Student: The target is a DUF4272 domain-containing protein from the Telluria group: MEYLKSQNEEQLRALGVGVNLHLPCIESLEEVEPRSASDVAKQLVALSYMIRIGYDYPIAEAREGLAQLEILDILGSTAKKILESGELTEQQKIDLTWQAEAAQSLAWALGMTELDHTRPCDEDLADRTPFGEGEREFIQAAQLRPMSEIQQQVDLIYRMHWYAVNCRLVGEACVLNESIIRERRRALDWMYGVAEDWDQVPMDT

The starting binder is a nanobody: QVQLQESGGGLVQAGGSLRLSCAASGSSSPIYAMTWYRQAPGKQREWVATMWIPRSIWYASSVEGRFTLSRDNAKNTVYLQMNSLKPEDTAVYYCNLRRNGGQYWGQGTQVTVSS

This is the structural model for those sequences.
């Protein structure tokens, strides 16, 4: 674990990202239960529905689609409440649209795209995720990148998140967007098994 | 800073057509969604249609089959083609651009459909 920490700290310096040497190593693979490729694919498909709700897609149609796919269980508690009530606040709409950045991390883990934390998510990500057709085949065919690559990103994003928060707290300009990093960390931590509920990602700084 | 300019509104008889345009200028940030809303006098603002870039498009049931969204990337412009217009389509139409916590609004363009 110390080697992984050290390698990622070097990568941060190369990106102009400040390093906090006091941040501990992340959990080892023996300490976590990572999600399956199938679960990651289910979450990506479910997020594609939820992000669309944030952009005014009809909630009842999304609920019906997710129920027919039998993937409602993959959703966090907030998303389930929105689907049950049929209503959401303006803040909830904003929160759902930010999950496009979480979707980028899931898609990366499935080998569909690259993950560059200095740039927003792909503009065409929605077109590359099945919606209304082909979801079951996509989920069944899903394969993850090696877990060592996912682990490296979990450690990297943890350290990036600290830096983005620190920049905000001290009033300094940051090469990273805190909201992008936060949402990508949500997905990475969930995939790695350090967060049980999609909504309960640690917000430590 | 993104700025939006709407055009194409006007007076038209029922059954007629109009094309609204929403031109975006300013920021080089990616555009995640462009939405049309409308507001009739004395009513709450109503969602009409959304394009989530580049090909995901959906419509309110009241306009589906009659209205079509399209985009011209070279002009950074979104169009709302409105066919088979009805008097109940009379409203001020607003273009909205949303990218995660940010929103930008146009000034609105009046559409009046006479019976």
């Amino acid at each position: 674990m110390e080697y992984l920490k050290s390698q990622n700290e070097e990568q941060l310096r190369a990106l102009g990202v400040g390093v906090n040497l006091h941040l501990p190593c992340i959990e080892s693979l023996e300490e976590v239960e990572p999600r399956s490729a199938s679960d990651v694919a289910k979450q990506l498909v479910a997020l594609s529905y939820m992000i669309r709700i944030g952009y005014d897609y009809p909630i009842a149609e999304a609920r019906e689609g997710l129920a027919q796919l039998e993937i409602l269980d993959i959703l966090g508690s907030t998303a389930k409440k929105i689907l049950e009530s049929g209503e959401l606040t303006e803040q909830q709409k904003i929160d759902l649209t930010w999950q496009a950045e979480a979707a980028q991390s899931l898609a990366w883990a499935l080998g569909m795209t690259e993950l560059d934390h200095t740039r927003p998510c792909d503009e065409d990500l929605a077109d590359r995720t099945p919606f209304g057709e082909g979801e079951r085949e996509f989920i069944q065919a899903a394969q993850l990148r090696p877990m060592s690559e996912i682990q490296q990103q979990v450690d990297l994003i943890y350290r990036m998140h600290w830096y983005a928060v620190n920049c905000r707290l001290v009033g300094e300009a940051c090469v990273l967007n805190e909201s992008i990093i936060r949402e990508r960390r949500r997905a990475l931590d969930w995939m790695y098994g350090v967060a049980e509920d999609w909504d309960q990602v640690p917000m430590d700084t | 800073q993104v700025q939006l300019q709407e055009s194409g509104g006007g007076l038209v008889q029922a059954g007629g057509s109009l094309r609204l345009s929403c031109a975006a200028s300013g920021s080089s940030s990616p555009i995640y969604a462009m939405t049309w809303y409308r507001q009739a006098p004395g009513k709450q603002r109503e969602w009409v249609a959304t394009m989530w870039i580049p090909r995901s498009i959906w419509y309110a049931s009241s306009v589906e089959g009659r209205f079509t969204l399209s985009r011209d990337n070279a002009k950074n412009t979104v169009y709302l083609q409105m066919n088979s217009l009805k008097p109940e389509d009379t409203a001020v139409y607003y273009c909205n651009l949303r990218r995660n916590g940010g929103q930008y609004w146009g000034q609105g363009t009046q559409v009046t459909v006479s019976s």

Where do they meet?

Tutor: The nanobody's CDRs and two framework residues cover a patch of helices and loops around target Y55. The site includes the target's R52, Y57 and W98, and its acidic D56, E90, E101, E123 and D127. Numbering runs sequentially along each chain, without an antibody scheme. All structures and binding effects here come from computation, not measurement.

Student: With the start as our baseline, does P54K make a better or a worse binder?

Tutor: A far worse one, by prediction. Binder P54 in CDR2 only grazes target D127, yet the variant has no reliable pose. Proline's rigidity may help shape the loop.

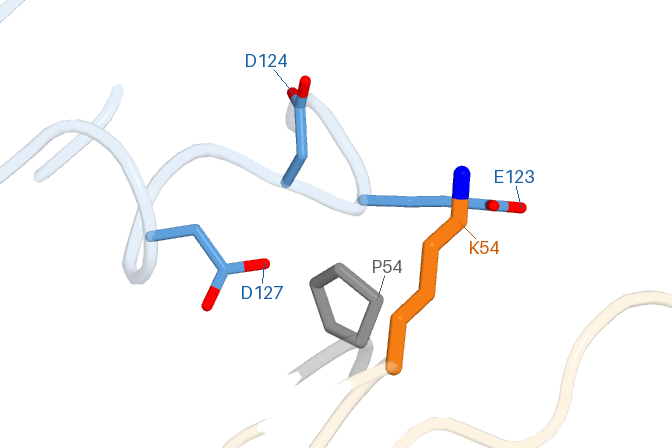
P54K near target E123, D124 and D127, with the old side chain gray, the new one orange and target residues blue. The close-ups each come from a single predicted structure, whose polar contacts are dashed; the text goes by what most predictions agree on, which may be fewer bonds.

Student: Could Y32R/R55K/G101R cost the binder some grip?

Tutor: Yes, the predicted grip loosens greatly. Binder R55 forms a salt bridge with target D127, while binder Y32 and G101 only brush the surface. The variant finds no convincing placement, and no single edit can be blamed.

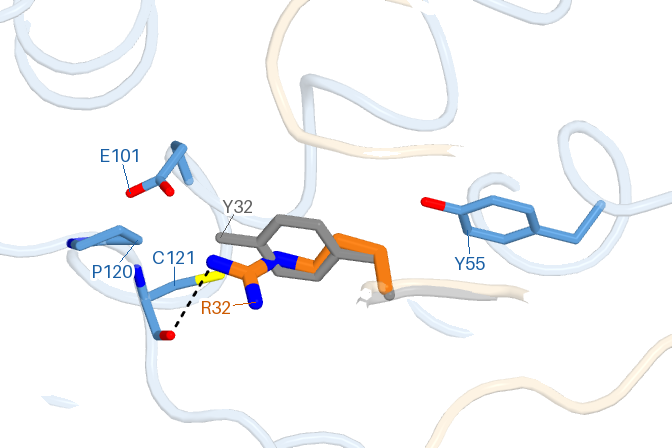
Y32R beside target Y55, E101, P120 and C121.

Student: Imagine a version differing only by N100Y. How does its affinity compare?

Tutor: Predicted affinity is higher. Binder N100 in CDR3 rests against target W98. Tyrosine keeps that contact and hydrogen-bonds to target E101, so its longer reach and hydroxyl seem to suit this aromatic and acidic patch. Binder R98 also gains a hydrogen bond to the backbone of target G54. This becomes the baseline.

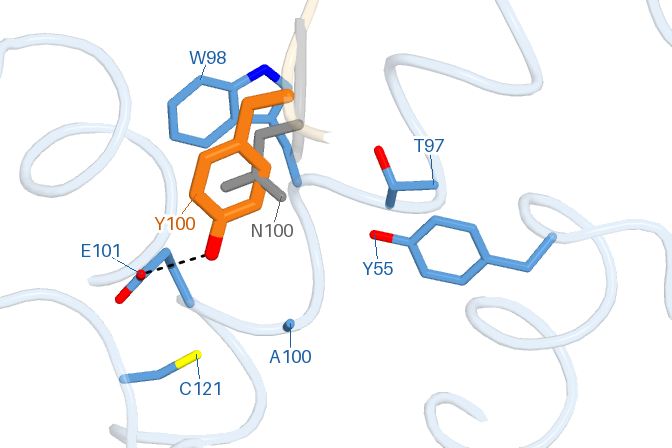
N100Y among target T97, W98 and E101.

Student: Does P54A/Y100P tend to improve or spoil binding?

Tutor: It is predicted to spoil it. Proline at binder 100 touches target T97 and W98 but loses the bond to E101, and alanine at binder 54 gives up packing against target D124 and D127. Either loss could matter.

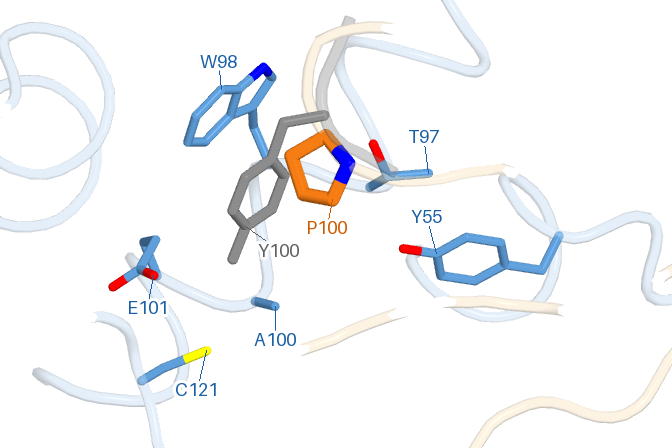
Y100P beside target T97, W98 and E101.

Student: If I53L/R55Y is the only difference, does binding stay the same?

Tutor: No, computed binding falls sharply, with no dependable pose. Binder I53 hardly reaches target E123, while binder R55 pairs with target D127. Tyrosine removes that charge and adds a bulky ring, but the cause remains unresolved.

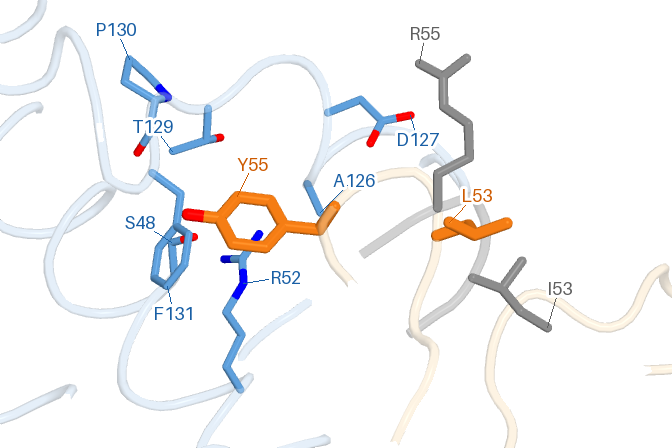
R55Y and I53L laid onto the baseline pose, near target R52, A126, D127 and F131.

Student: How does W52L/I53T/S56N compare with the baseline?

Tutor: It is expected to outperform it by a wide margin. Binder W52 lies against target I51, R52, Y55 and A126, and leucine keeps only Y55. However, binder T53 now hydrogen-bonds to target D127, and binder N56 bonds to both target R52 and D127, where serine reaches only R52. This polar network may outweigh the reduced packing and the loss of binder R55's salt bridge, though no edit is isolated. All three carry forward.

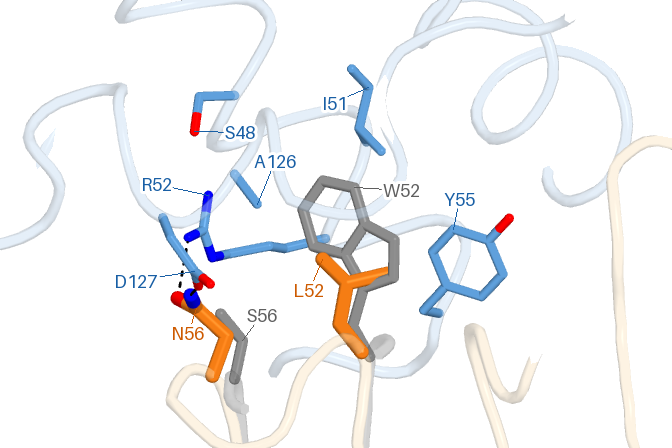
W52L and S56N among target I51, R52, Y55, A126 and D127.

Student: Does L52F make that a better or a worse binder?

Tutor: Neither; predicted binding stays comparable. Phenylalanine adds target I51, R52 and A126 to leucine's contact with Y55, so broader packing here seems to buy little. The baseline keeps leucine.

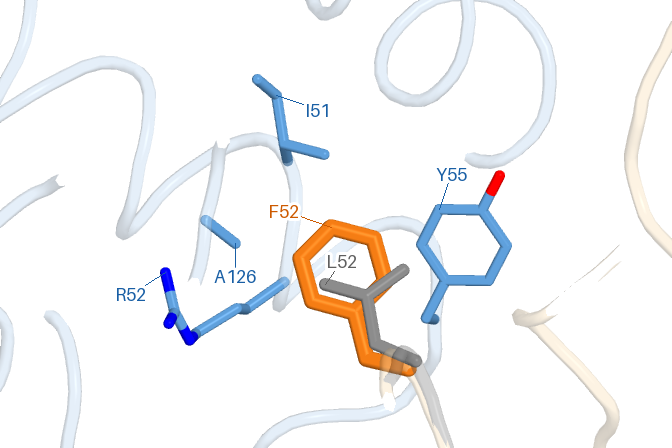
L52F beside target I51, R52, Y55 and A126.

Student: Could T35H/T53R/R98T cost some grip?

Tutor: Yes, the modelled grip is far looser, and no clear pose emerges. The edits remove binder T53's hydrogen bond to target D127, along with binder R98's salt bridge to target D56 and contacts with G54 and Y55. They also enlarge binder T35, which skims target D56. Any of these could contribute.

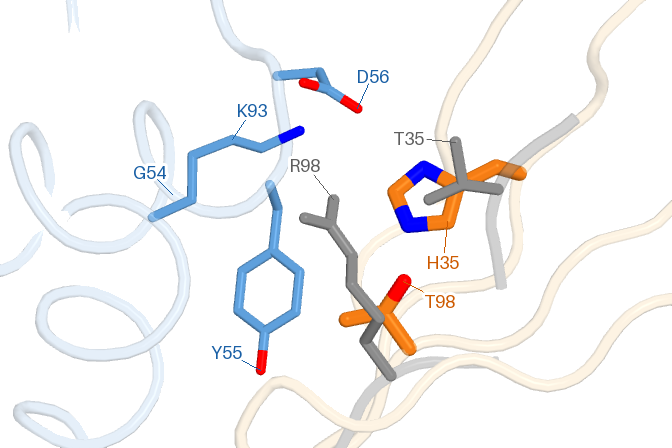
R98T and T35H near target G54, Y55, D56 and K93.

Student: Picture the baseline with T53K/W58V/R98S. How does affinity compare?

Tutor: It is predicted to be far lower, again without a trustworthy pose. Besides binder T53 and R98, this removes W58, which lies against target R52, Y55 and Y57 and hydrogen-bonds to Y55's backbone. Losing all three probably leaves too little support.

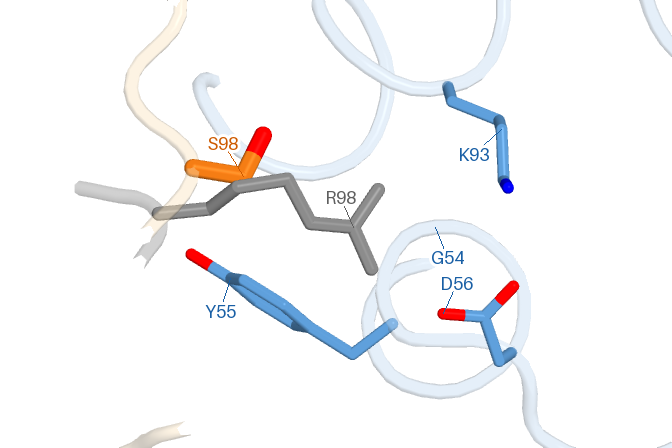
R98S laid onto the baseline pose, near target G54, Y55, D56 and K93.

Student: Does P30R/G102E tend to improve or spoil binding?

Tutor: It is predicted to improve it. Binder P30 in CDR1 scarcely meets target E123, whereas arginine forms a salt bridge with it. Neither glycine nor glutamate at binder 102 makes a lasting contact. Meanwhile, binder R98 trades target D56 and G54 for a salt bridge with E90. The E123 pairing is a plausible cause, but the edits come together, and both enter the baseline.

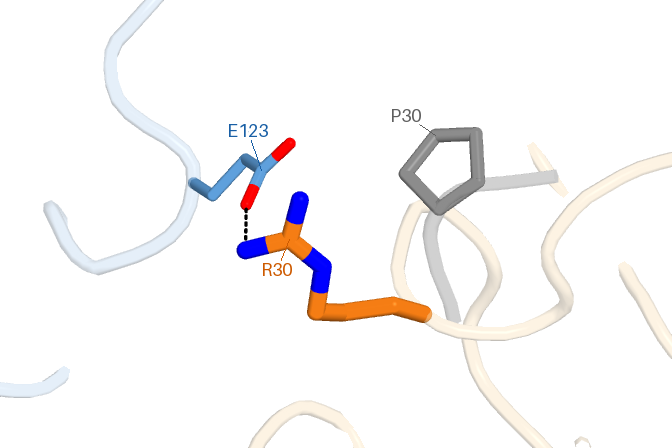
P30R beside target E123.

Student: With L52F/R55K/W58F, does binding remain the same?

Tutor: No, it is expected to decrease. Binder K55 still touches target D127, and binder F52 broadens its packing, but binder F58 loses both the packing and the backbone bond with target Y55. Since L52F alone is about neutral on the earlier baseline, suspicion falls on the other two edits.

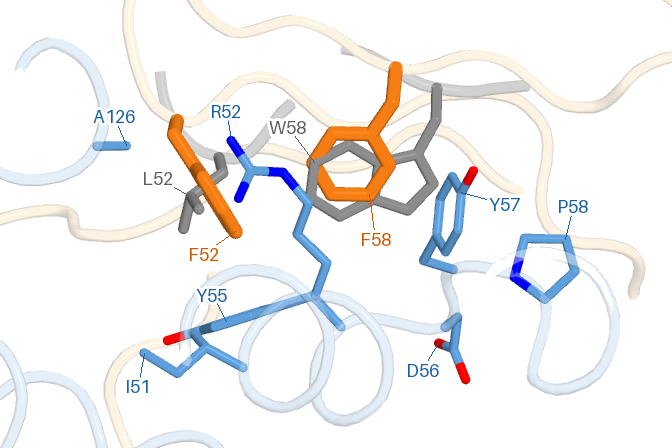
W58F and L52F among target R52, Y55, Y57 and A126.

Student: How does T50K/R99Y fare against the baseline?

Tutor: It is predicted to underperform badly, with no settled pose. Binder T50 sits against target Y55 and hydrogen-bonds to its backbone, where a long, charged lysine may not fit. Binder R99 has only glancing contact with target Y55 and P120, but its replacement could also matter.

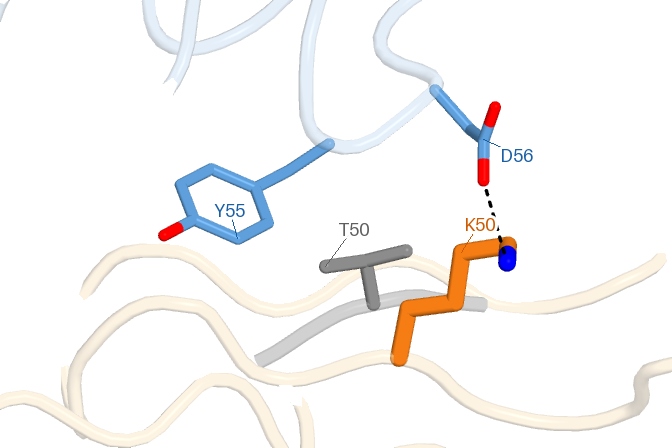
T50K beside target Y55 and D56.

Student: Does W58H give a better or a worse binder?

Tutor: A worse one, as modelled. Histidine hydrogen-bonds to target R52 and touches Y57 and F131, but loses tryptophan's packing and backbone bond with target Y55. The new contacts apparently cannot compensate.

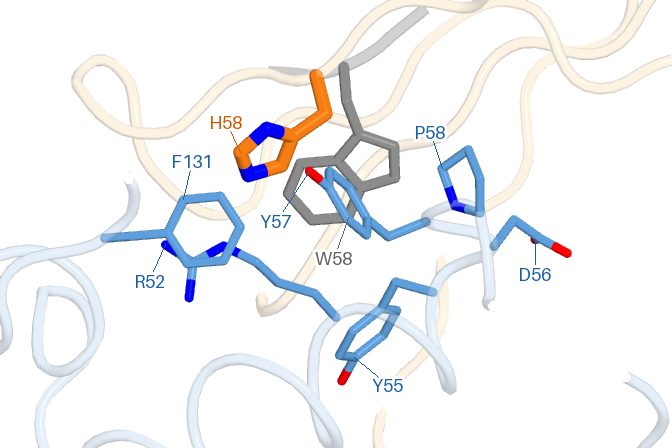
W58H among target R52, Y55, Y57 and F131.

Student: Could A33G/W58L/Q103N cost some grip?

Tutor: Yes, a great deal, by prediction. Binder positions 33 and 58 both stop packing against target Y55, as does binder R98, and the shorter N103 loses glutamine's hydrogen bond to target E90. Uncovering Y55 is probably part of the cost.

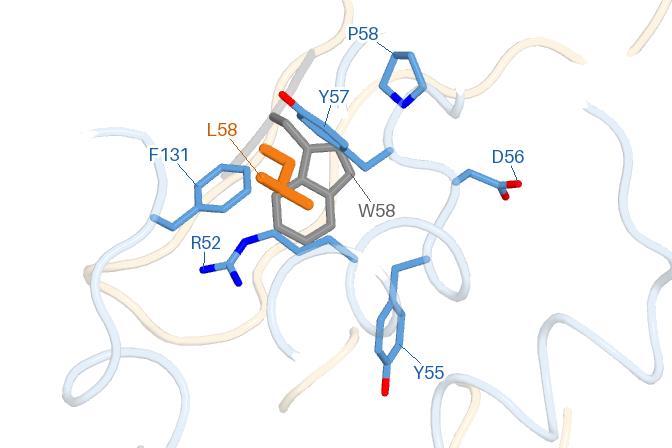
W58L beside target R52, Y55 and Y57.

Student: Suppose the edits are R30N/A33T/W58G. How does affinity compare?

Tutor: Computed affinity is far lower. Binder T33 touches target Y55 as alanine does, but binder N30 loses the salt bridge to target E123, and glycine keeps none of tryptophan's contacts. Both losses plausibly contribute.

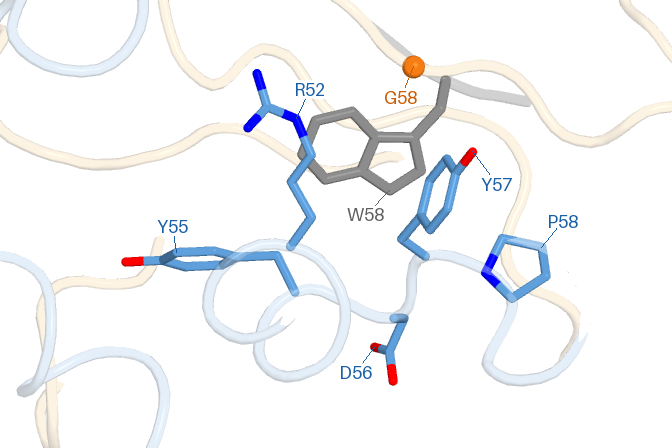
W58G near target R52, Y55 and Y57.

Student: Does L52Y/W58I/R98H tend to improve or spoil binding?

Tutor: It is predicted to spoil it severely. Binder Y52 and H98 still touch target Y55, but histidine lacks arginine's salt bridge to target E90. Binder I58 meets only target Y57 and F131, and binder positions 50 and 58 both lose their bonds to target Y55's backbone, which may explain much of the drop.

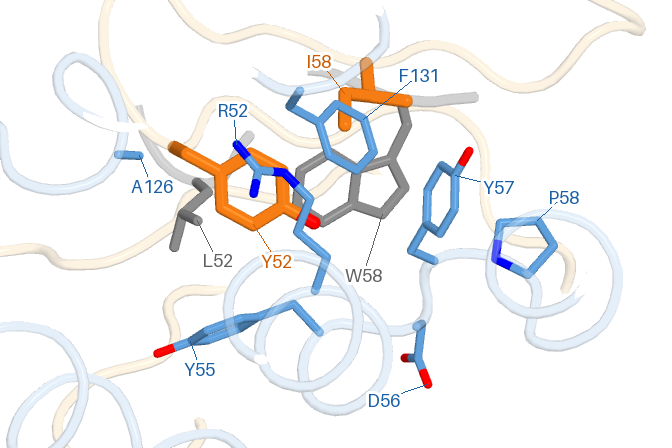
W58I and L52Y among target R52, Y55, Y57 and F131.

Student: Which design ranks best overall?

Tutor: The baseline carrying P30R/W52L/I53T/S56N/N100Y/G102E, which has a confidently modelled interface and is predicted to bind far better than the start: QVQLQESGGGLVQAGGSLRLSCAASGSSSRIYAMTWYRQAPGKQREWVATMLTPRNIWYASSVEGRFTLSRDNAKNTVYLQMNSLKPEDTAVYYCNLRRYGEQYWGQGTQVTVSS

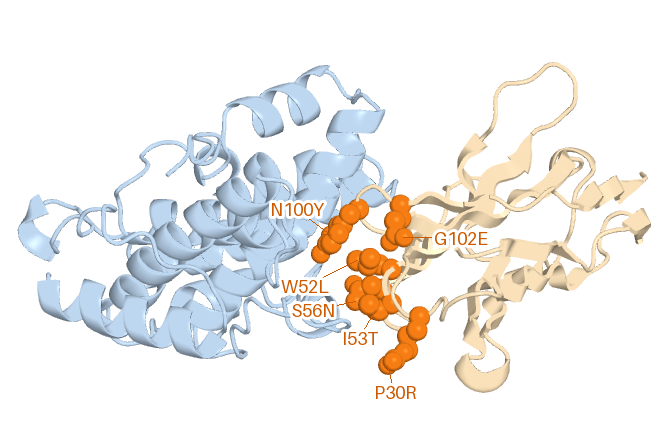
The whole complex, with the target pale blue, the binder pale orange and side chains that differ from the start as orange spheres.

Student: What does this target want from a binder?

Tutor: The predictions favor surrounding target Y55 with binder A33, T50, L52, W58 and R98, with T50 and W58 also bonding to its backbone. Tryptophan at binder 58 is the clearest preference: every variant replacing it ranks lower, though only W58H isolates the effect. Binder 52 accepts leucine or phenylalanine, and framework Y37 and W47 cover target D56.

Around that core, they favor partners for the target's acids: binder Y100 for E101 and neighboring W98, compact polar T53 and N56 for D127, R30 for E123, and R98 and Q103 for E90. Among these, only Y100 has the support of a single edit.

Positive charge is not favored everywhere, however. Lysine at binder 54 ranks far worse alone, as do combinations placing lysine or arginine at binder 32, 50, 53 or 101. The predictions argue against these and, tentatively because other edits always accompany them, against replacements of binder R55 or R98.